# Designing a minibinder along the strands of a Klebsiella pectinesterase

A tyrosine stands out on this stretch of a Klebsiella pectinesterase. It is the only aromatic residue at a site otherwise made of polar and aliphatic side chains, most of them on beta strands. That site was the target for a 64-residue minibinder. All structures and binding changes described here came from computation, and none was observed in an experiment.

The target sequence: MTNSGVQNRLQVNRQTRTLVSNSYIEGDVDIVSGRGAVVFDNTDFRVVNSRTQKEGYVFAPATLKSVTYGFLAINSRFTASGDNVAQLGRSLDVDGNTNGQVVIRDSVINEGFNIAKPWADAVGSNRPFSGNTGTAGCQRQPAA

The starting binder: MKEIEITNTEKEVVIFQRGEPDLTIGLDEDVKIVKVKKFEKDGWLYVDIYQSDGSVIKLEFDLD

Computed backbone of the complex, before any changes:
């Protein structure tokens, strides 16, 4: 059985930054969420798939519109088992007062995350990401 | 069964899984950790980290 469900889930509700460093986080859906902002440094993110799930998301921000920033990951590694089995994030609509933003910089992202469409569409309970959402200086590597 | 150990100072929380530091959470200079609340339910450990500015960081760990 490889379904770990949600192994770790982090919900960040601070308006100022929380720093997560030198860490390992795994889960399946919406591993990092919340209404605030967070910085990850030198952290491994792993999406683990289960027999019952066909999708995965690392980030699920619902950051308040009043918060200038959102989720930032630097010098980090993103893996999922398999090819194109996950997305990096989806922006959640909790109460209509959200402006989700995710930036990943100087990191390694394996091919378990969809290359052409790493961020989920704004459908259903999902919102459009802030225009600042994206990756910079990242390497894409083959899935194991 | 997972063993989860949590330690903290006023500025940092470290969470150990199976004796290894898996998660290190630090705070900005202007806030302090005022309380760490833990409870288990239905095979999950919930950890709430309360800060001096009234905010809460929430964690969930699958114990199975």
């Amino acid at each position: 059985m490889t379904n770990s469900g949600v192994q770790n889930r982090l919900q960040v509700n601070r308006q100022t930054r929380t720093l997560v460093s030198n860490s390992y986080i795994e889960g399946d859906v919406d591993i990092v969420s919340g209404r605030g902002a967070v910085v990850f440094d030198n952290t491994d993110f792993r999406v683990v798939n289960s027999r019952t799930q066909k999708e995965g998301y690392v980030f699920a921000p619902a950051t308040l519109k009043s918060v200038t920033y959102g989720f930032l990951a630097i010098n980090s590694r993103f893996t999922a088992s398999g090819d194109n089995v996950a997305q990096l994030g989806r922006s959640l609509d909790v109460d209509g007062n959200t402006n989700g933003q995710v930036v990943i910089r100087d990191s390694v992202i394996n091919e378990g995350f969809n290359i052409a469409k790493p961020w989920a569409d704004a459908v259903g309970s999902n919102r459009p990401f802030s225009g600042n959402t994206g990756t910079a200086g990242c390497q894409r590597q083959p899935a194991a | 069964m997972k063993e989860i150990e949590i330690t903290n100072t006023e500025k940092e929380v470290v969470i150990f899984q199976r004796g290894e530091p898996d998660l290190t959470i630090g705070l900005d200079e202007d806030v302090k950790i005022v309380k760490v609340k833990k409870f288990e339910k239905d095979g999950w450990l919930y950890v709430d980290i309360y800060q001096s500015d009234g905010s809460v960081i929430k964690l969930e760990f699958d114990l199975d």

Two binder strands carried the starting interface. Strand 3 and the loop before it made backbone hydrogen bonds along the target from L19 to the tyrosine, Y24, while strand 6 ran beside target Q7 to N13. Each step mutated the incumbent, the best design up to that point, and was compared with it. Mutated positions always belong to the binder.

## Strand 6 and the loops

Step 1 combined K to F at position 58 with D to N at position 62, and the pair was predicted to enhance affinity. F58 kept the lysine's backbone hydrogen bonding and packing with target Q11, whereas N62 gave up the aspartate's backbone bond to target Q7. Binder W44 now rested on Q7, and binder I57 loosened from target T18. Removing a positive charge near target R9 may have helped, but neither mutation can be credited alone. This became the incumbent.

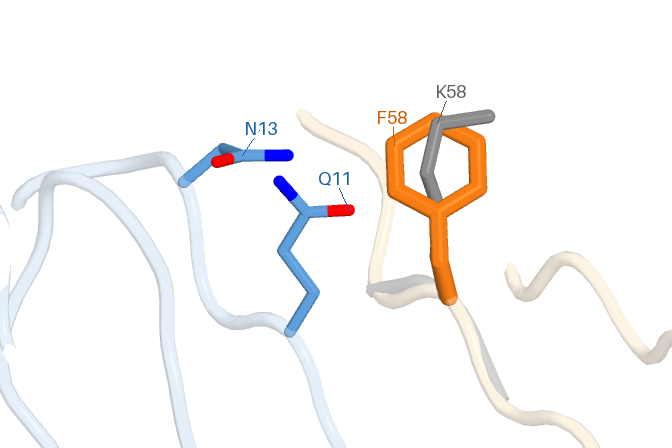
K to F at position 58 beside target Q11 and N13, with the old side chain in gray, the new one in orange and target residues in blue. Dashes in these pictures mark polar contacts in a single prediction; the text counts only contacts that most of the models share.

With K to Q at position 2 and D to N at position 53, step 2 ranked below the incumbent in predicted binding. Position 2 had no stable contact before or after. D53 had grazed target R14 and T16, but N53 made no lasting contact, and the binder docked differently. Losing a negative charge near the arginine is one possible cause.

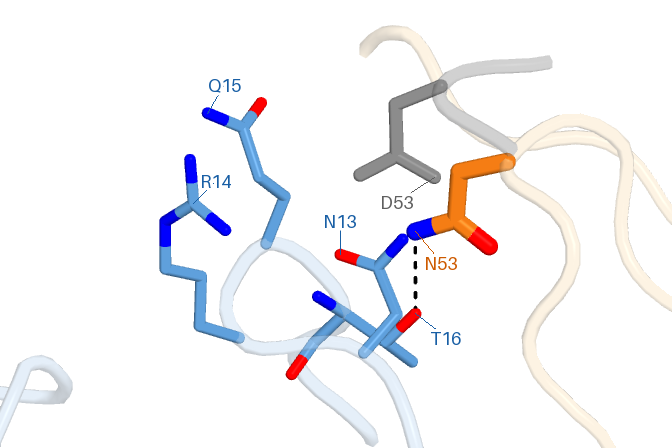
D to N at position 53, with target N13, R14, Q15 and T16.

When step 3 changed P to I at position 21, modelled binding got worse. The proline had lain against target Y24, while the isoleucine only brushed target N22. The binder shifted, and its D28 lost a salt bridge to target R17. Proline both restrains a loop and stacks well on aromatic rings, so hydrophobicity alone was probably no substitute.

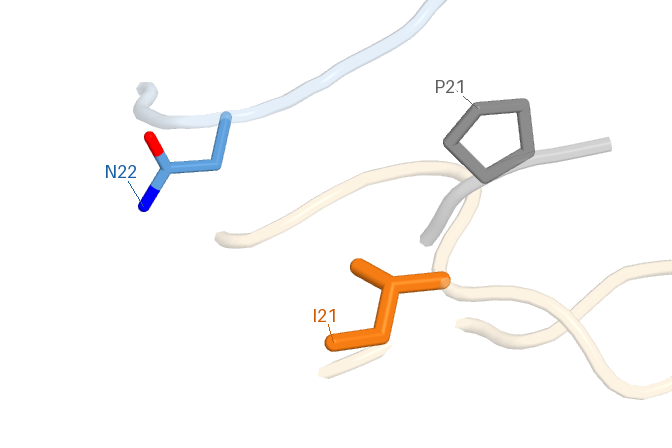
P to I at position 21 near target N22, with the old binder overlaid on the new pose.

## Along the paired strands

In step 4, the variant with G to A at position 26 was expected to bind about as strongly as the incumbent. Both residues made backbone hydrogen bonds with target L19. There was apparently room for a methyl group, but it added no contact, and glycine stayed.

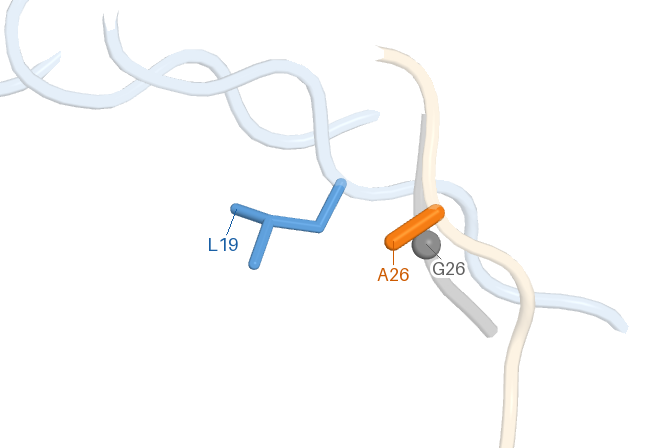
G to A at position 26, next to target L19.

Step 5, I to T at position 57, roughly matched the incumbent in the model. The isoleucine had only skimmed target L10, Q11 and T18, and the threonine still skimmed the first two. With so little packing at stake, a smaller polar residue seemed to cost little. It was not kept.

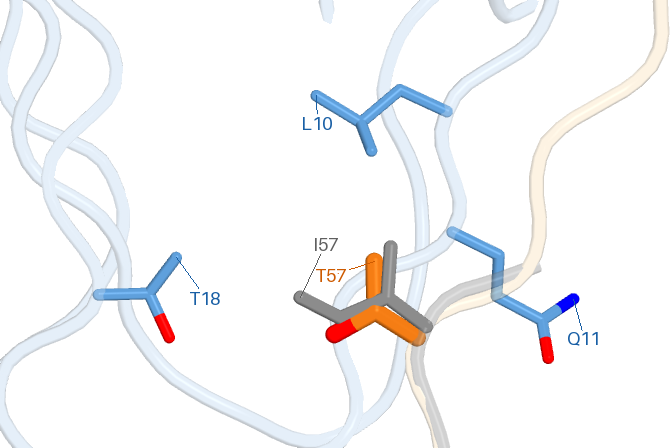
I to T at position 57, with target L10, Q11 and T18.

According to the prediction for step 6, G to M at position 26 together with F to T at position 58 made the binder far worse at holding the target. The old residues had paired with target L19 and Q11, one on each binding strand. The variant could not be placed reliably, so no new contacts were available to explain the drop.

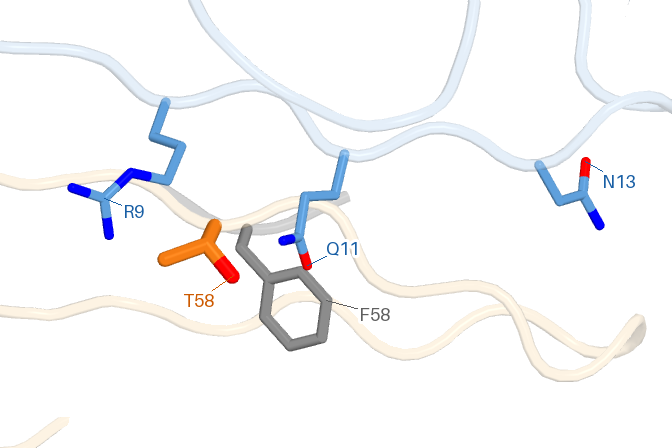
F to T at position 58, with target R9, Q11 and N13.

Step 7 paired I to V at position 25 with F to K at position 58, a change computed to reduce affinity sharply. I25 had lightly touched target L10, T18, L19 and V20, and F58 had lain on Q11. The model found no convincing arrangement for the variant. A shorter hydrophobic side chain and a positive charge restored near target R9 could each have contributed.

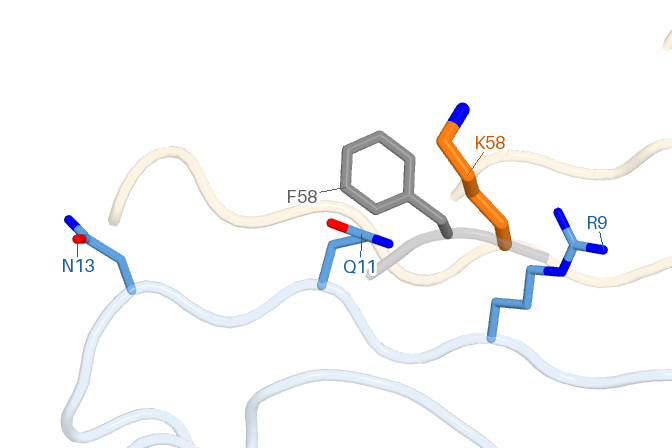
F to K at position 58, with target R9, Q11 and N13.

With E to S at position 60 and N to V at position 62, step 8 placed below the incumbent as a predicted binder. E60 had met target R9 through backbone bonding, packing and a salt bridge. The short, neutral serine traded all of that for a hydrogen bond to target N8. Position 62 remained peripheral, moving from target G5, V6 and Q7 to S4. Binder S55 gained packing on target N13, while W44 left Q7. The lost grip on R9 is a plausible, though unisolated, explanation.

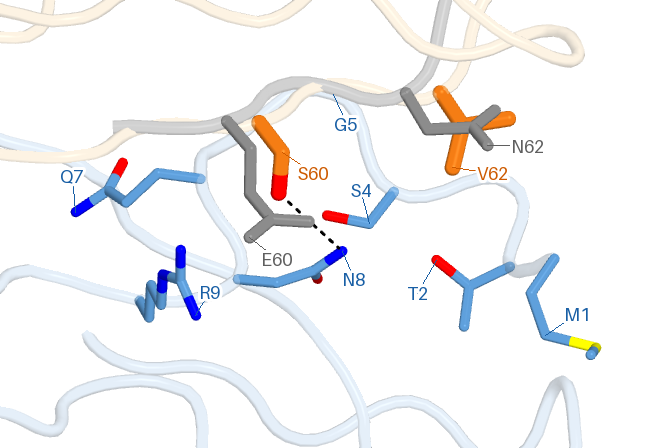
E to S at position 60 and N to V at position 62, with target residues including S4, Q7, N8 and R9.

As for step 9, F to Q at position 58, computed binding stayed about where it was. Glutamine preserved the backbone bonding to target Q11 but no longer packed against it, suggesting that the ring's contact was worth little. The incumbent retained F58.

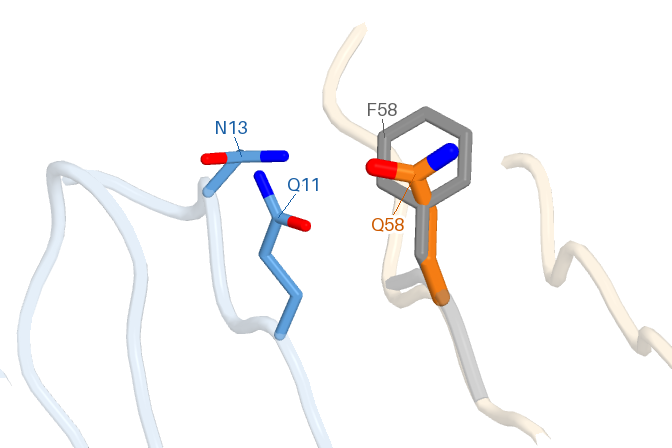
F to Q at position 58, beside target Q11 and N13.

## Around target Y24 and R17

The step 10 variant, K to E at position 2 plus Q to F at position 17, was predicted to bind less strongly. Binder Q17 had hydrogen bonded to target N8 and the backbone of Y24, which a phenylalanine side chain cannot do. F17 instead packed on target V6, as did binder F61, and the previously detached position 2 grazed it. Binder D28 also lost its backbone bond to target R17, and W44 its packing on Q7. The new hydrophobic contacts apparently did not repay these losses.

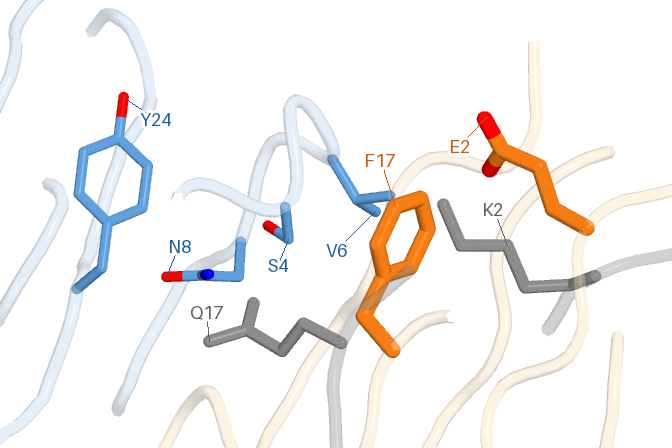
Q to F at position 17 and K to E at position 2, with target S4, V6, N8 and Y24.

In step 11, the binder with P to E at position 21 fell far short of the incumbent in modelled binding. The proline that had rested on target Y24 became a flexible, charged residue, and no dependable pose emerged. As with isoleucine, losing proline's shape may have unsettled the loop, and the added charge near target E26 may have compounded that.

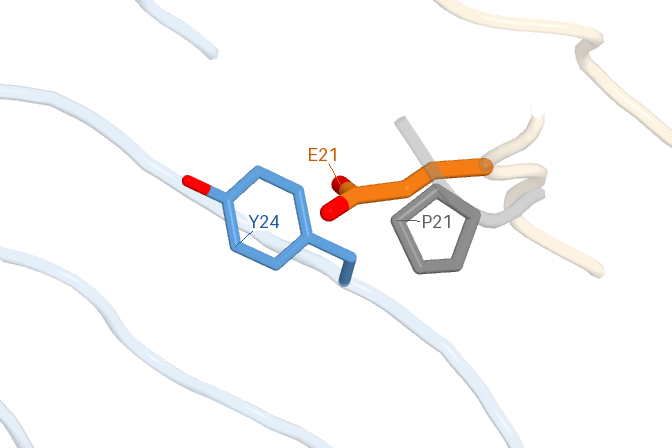
P to E at position 21 near target Y24, with the variant overlaid on the earlier design's pose.

The prediction for step 12 was that E to G at position 20 with L to W at position 59 weakened the binder's hold. E20 had packed on target Y24, and L59 on target L10. Glycine removes a side chain and tryptophan demands much more room, but the variant's placement was too uncertain to tell which mattered.

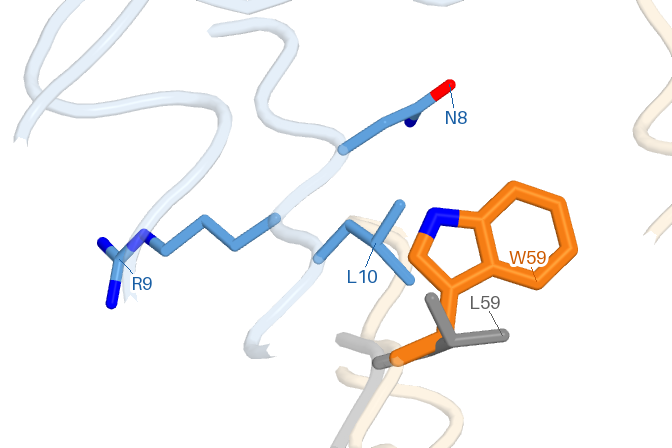
L to W at position 59, with target N8, R9 and L10.

Step 13 brought D to N at position 28 and F to L at position 58, which together were modelled as strongly affinity-reducing. D28 had held target R17 by backbone bonding, packing and a salt bridge, and F58 had contacted Q11. The variant had no trustworthy pose. Since position 58 had tolerated glutamine, suspicion falls on the lost charge at 28, although that mutation was never tried alone.

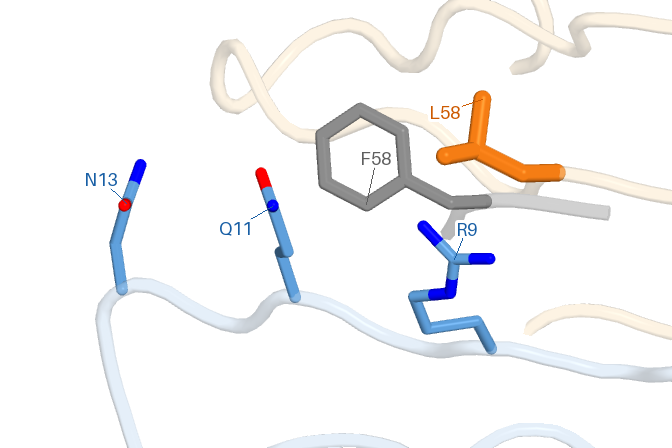
F to L at position 58, with target R9, Q11 and N13.

With E to L at position 20, step 14 ranked above the incumbent in predicted binding. The glutamate had packed on target Y24 while sitting close to another negative charge, target E26. Leucine kept the packing and removed the likely repulsion, offering the ring a nonpolar neighbor. This variant became the incumbent.

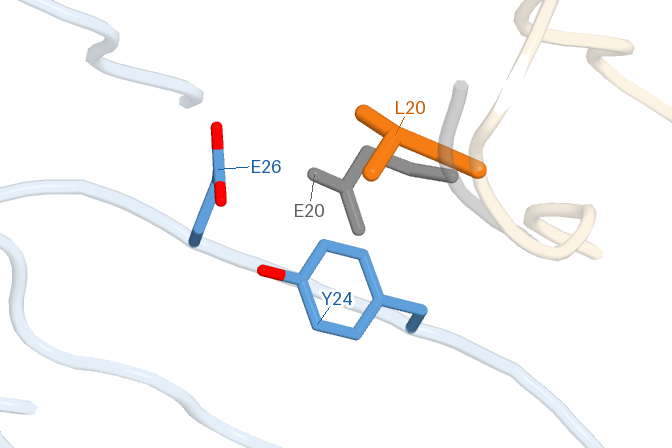
E to L at position 20, with target Y24 and E26.

## The rim near target R14 and the strand edges

For step 15, S to D at position 55, modelled binding was essentially unchanged. The serine's hydrogen bond to target T16 gave way to packing on target V12, and binder D53 gained a salt bridge to target R14. The gains and the loss seem to have balanced, and serine stayed.

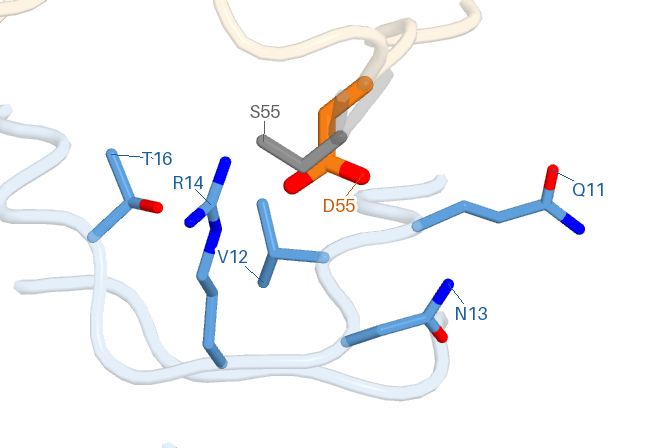
S to D at position 55, with target Q11, V12, N13, R14 and T16.

The step 16 variant, D to N at position 22 plus G to T at position 26, was expected to bind more strongly. Both positions kept their backbone bonds, to target Y24 and L19 respectively, and T26 added packing on L19. Binder D30 gained a salt bridge to target R14, and L59 packed on target V6, while F58 came off Q11. Threonine suits beta strands, and asparagine removed another negative charge from the loop near target E26, so either might have helped. Both were carried into the new incumbent.

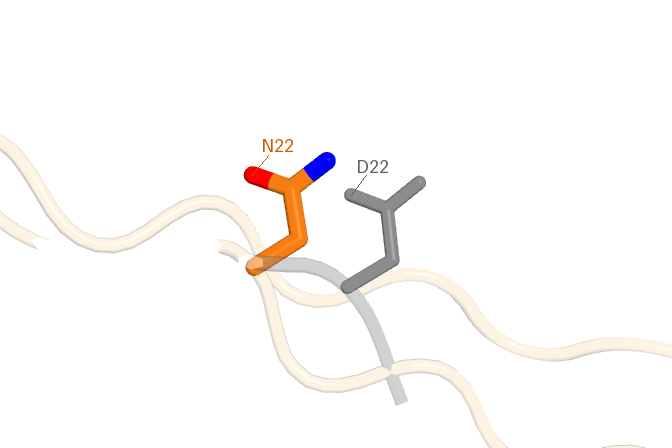
D to N at position 22, with no target residue close enough to be drawn.

In step 17, the binder with P to E at position 21 and I to T at position 25 greatly underperformed the incumbent in the prediction. E21 only grazed target N22, S23 and Y24, where proline had packed on the ring. Strand 3 slipped: position 25, formerly in light contact with target T18 to V20, now bonded to the backbone of L19, and binder L23 and L27 also took new backbone partners. Binder Q17 and N22 lost their bonds to Y24, and L23 left target I25. The result echoed step 11, though T25 may have contributed.

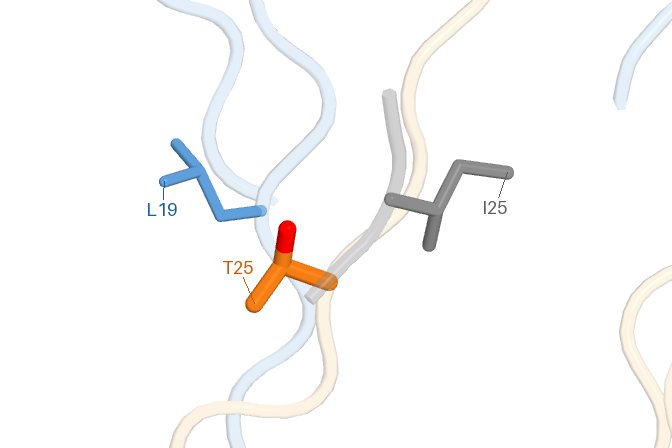
I to T at position 25 beside target L19, with the old binder overlaid on the new pose.

According to the prediction for step 18, F to E at position 58 made the binder about as good at holding the target. By now strand 6 had slid along its partner, so that F58 bonded to the backbone of target Q7 and packed on R9. E58 only brushed target R9, L10 and Q11, and binder D30 lost its salt bridge to R14. The contacts do not explain why these losses cost so little. The mutation was not adopted.

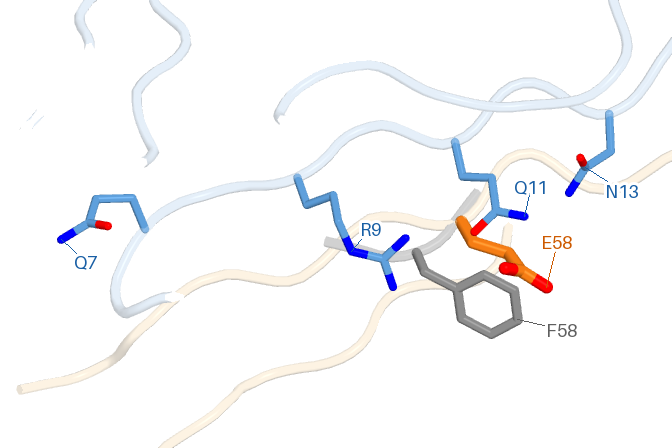
F to E at position 58, with target Q7, R9, Q11 and N13.

## What this target wants

The best design came from step 16 and was predicted to bind far better than the start, with a confidently modelled interface. It carried L20, N22, T26, F58 and N62.

The final binder: MKEIEITNTEKEVVIFQRGLPNLTITLDEDVKIVKVKKFEKDGWLYVDIYQSDGSVIFLEFNLD

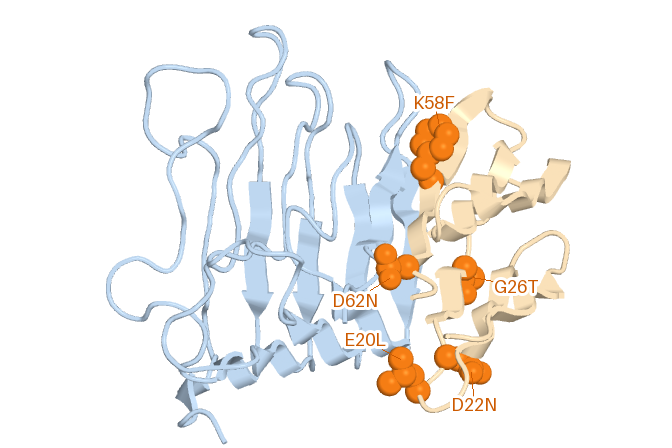
The whole final complex, with the target in pale blue, the binder in pale orange and side chains that differ from the start as orange spheres.

The predictions favored backbone pairing along two target stretches. Binder N22, T24, T26 and D28 followed the target from Y24 back to R17, while binder V56, F58 and E60 ended up paired with target R9, Q7 and G5. Hydrophobic side chains accompanied the pairing, with binder L23 on target V6 and I25, and L59 on V6.

The clearest side-chain preferences lay around target Y24: proline at binder position 21 and nonpolar leucine over glutamate at 20, the only gain traced to a single mutation. With less certainty, the predictions favored a hydrogen-bonding glutamine at 17, neutral asparagine at 22, threonine at 26 against target L19, and aspartate at 28 facing target R17. Binder D30 and K2 also met opposite charges, at target R14 and E26. Positions 55, 57 and 58 each tolerated polar replacements.

The predictions argued most firmly against replacing P21 or placing negative charge at 20 or 21. On the weaker evidence of paired mutations, they also discouraged shrinking I25, putting large side chains at 26 or 59, and removing the acidic residues at 28, 53 and 60.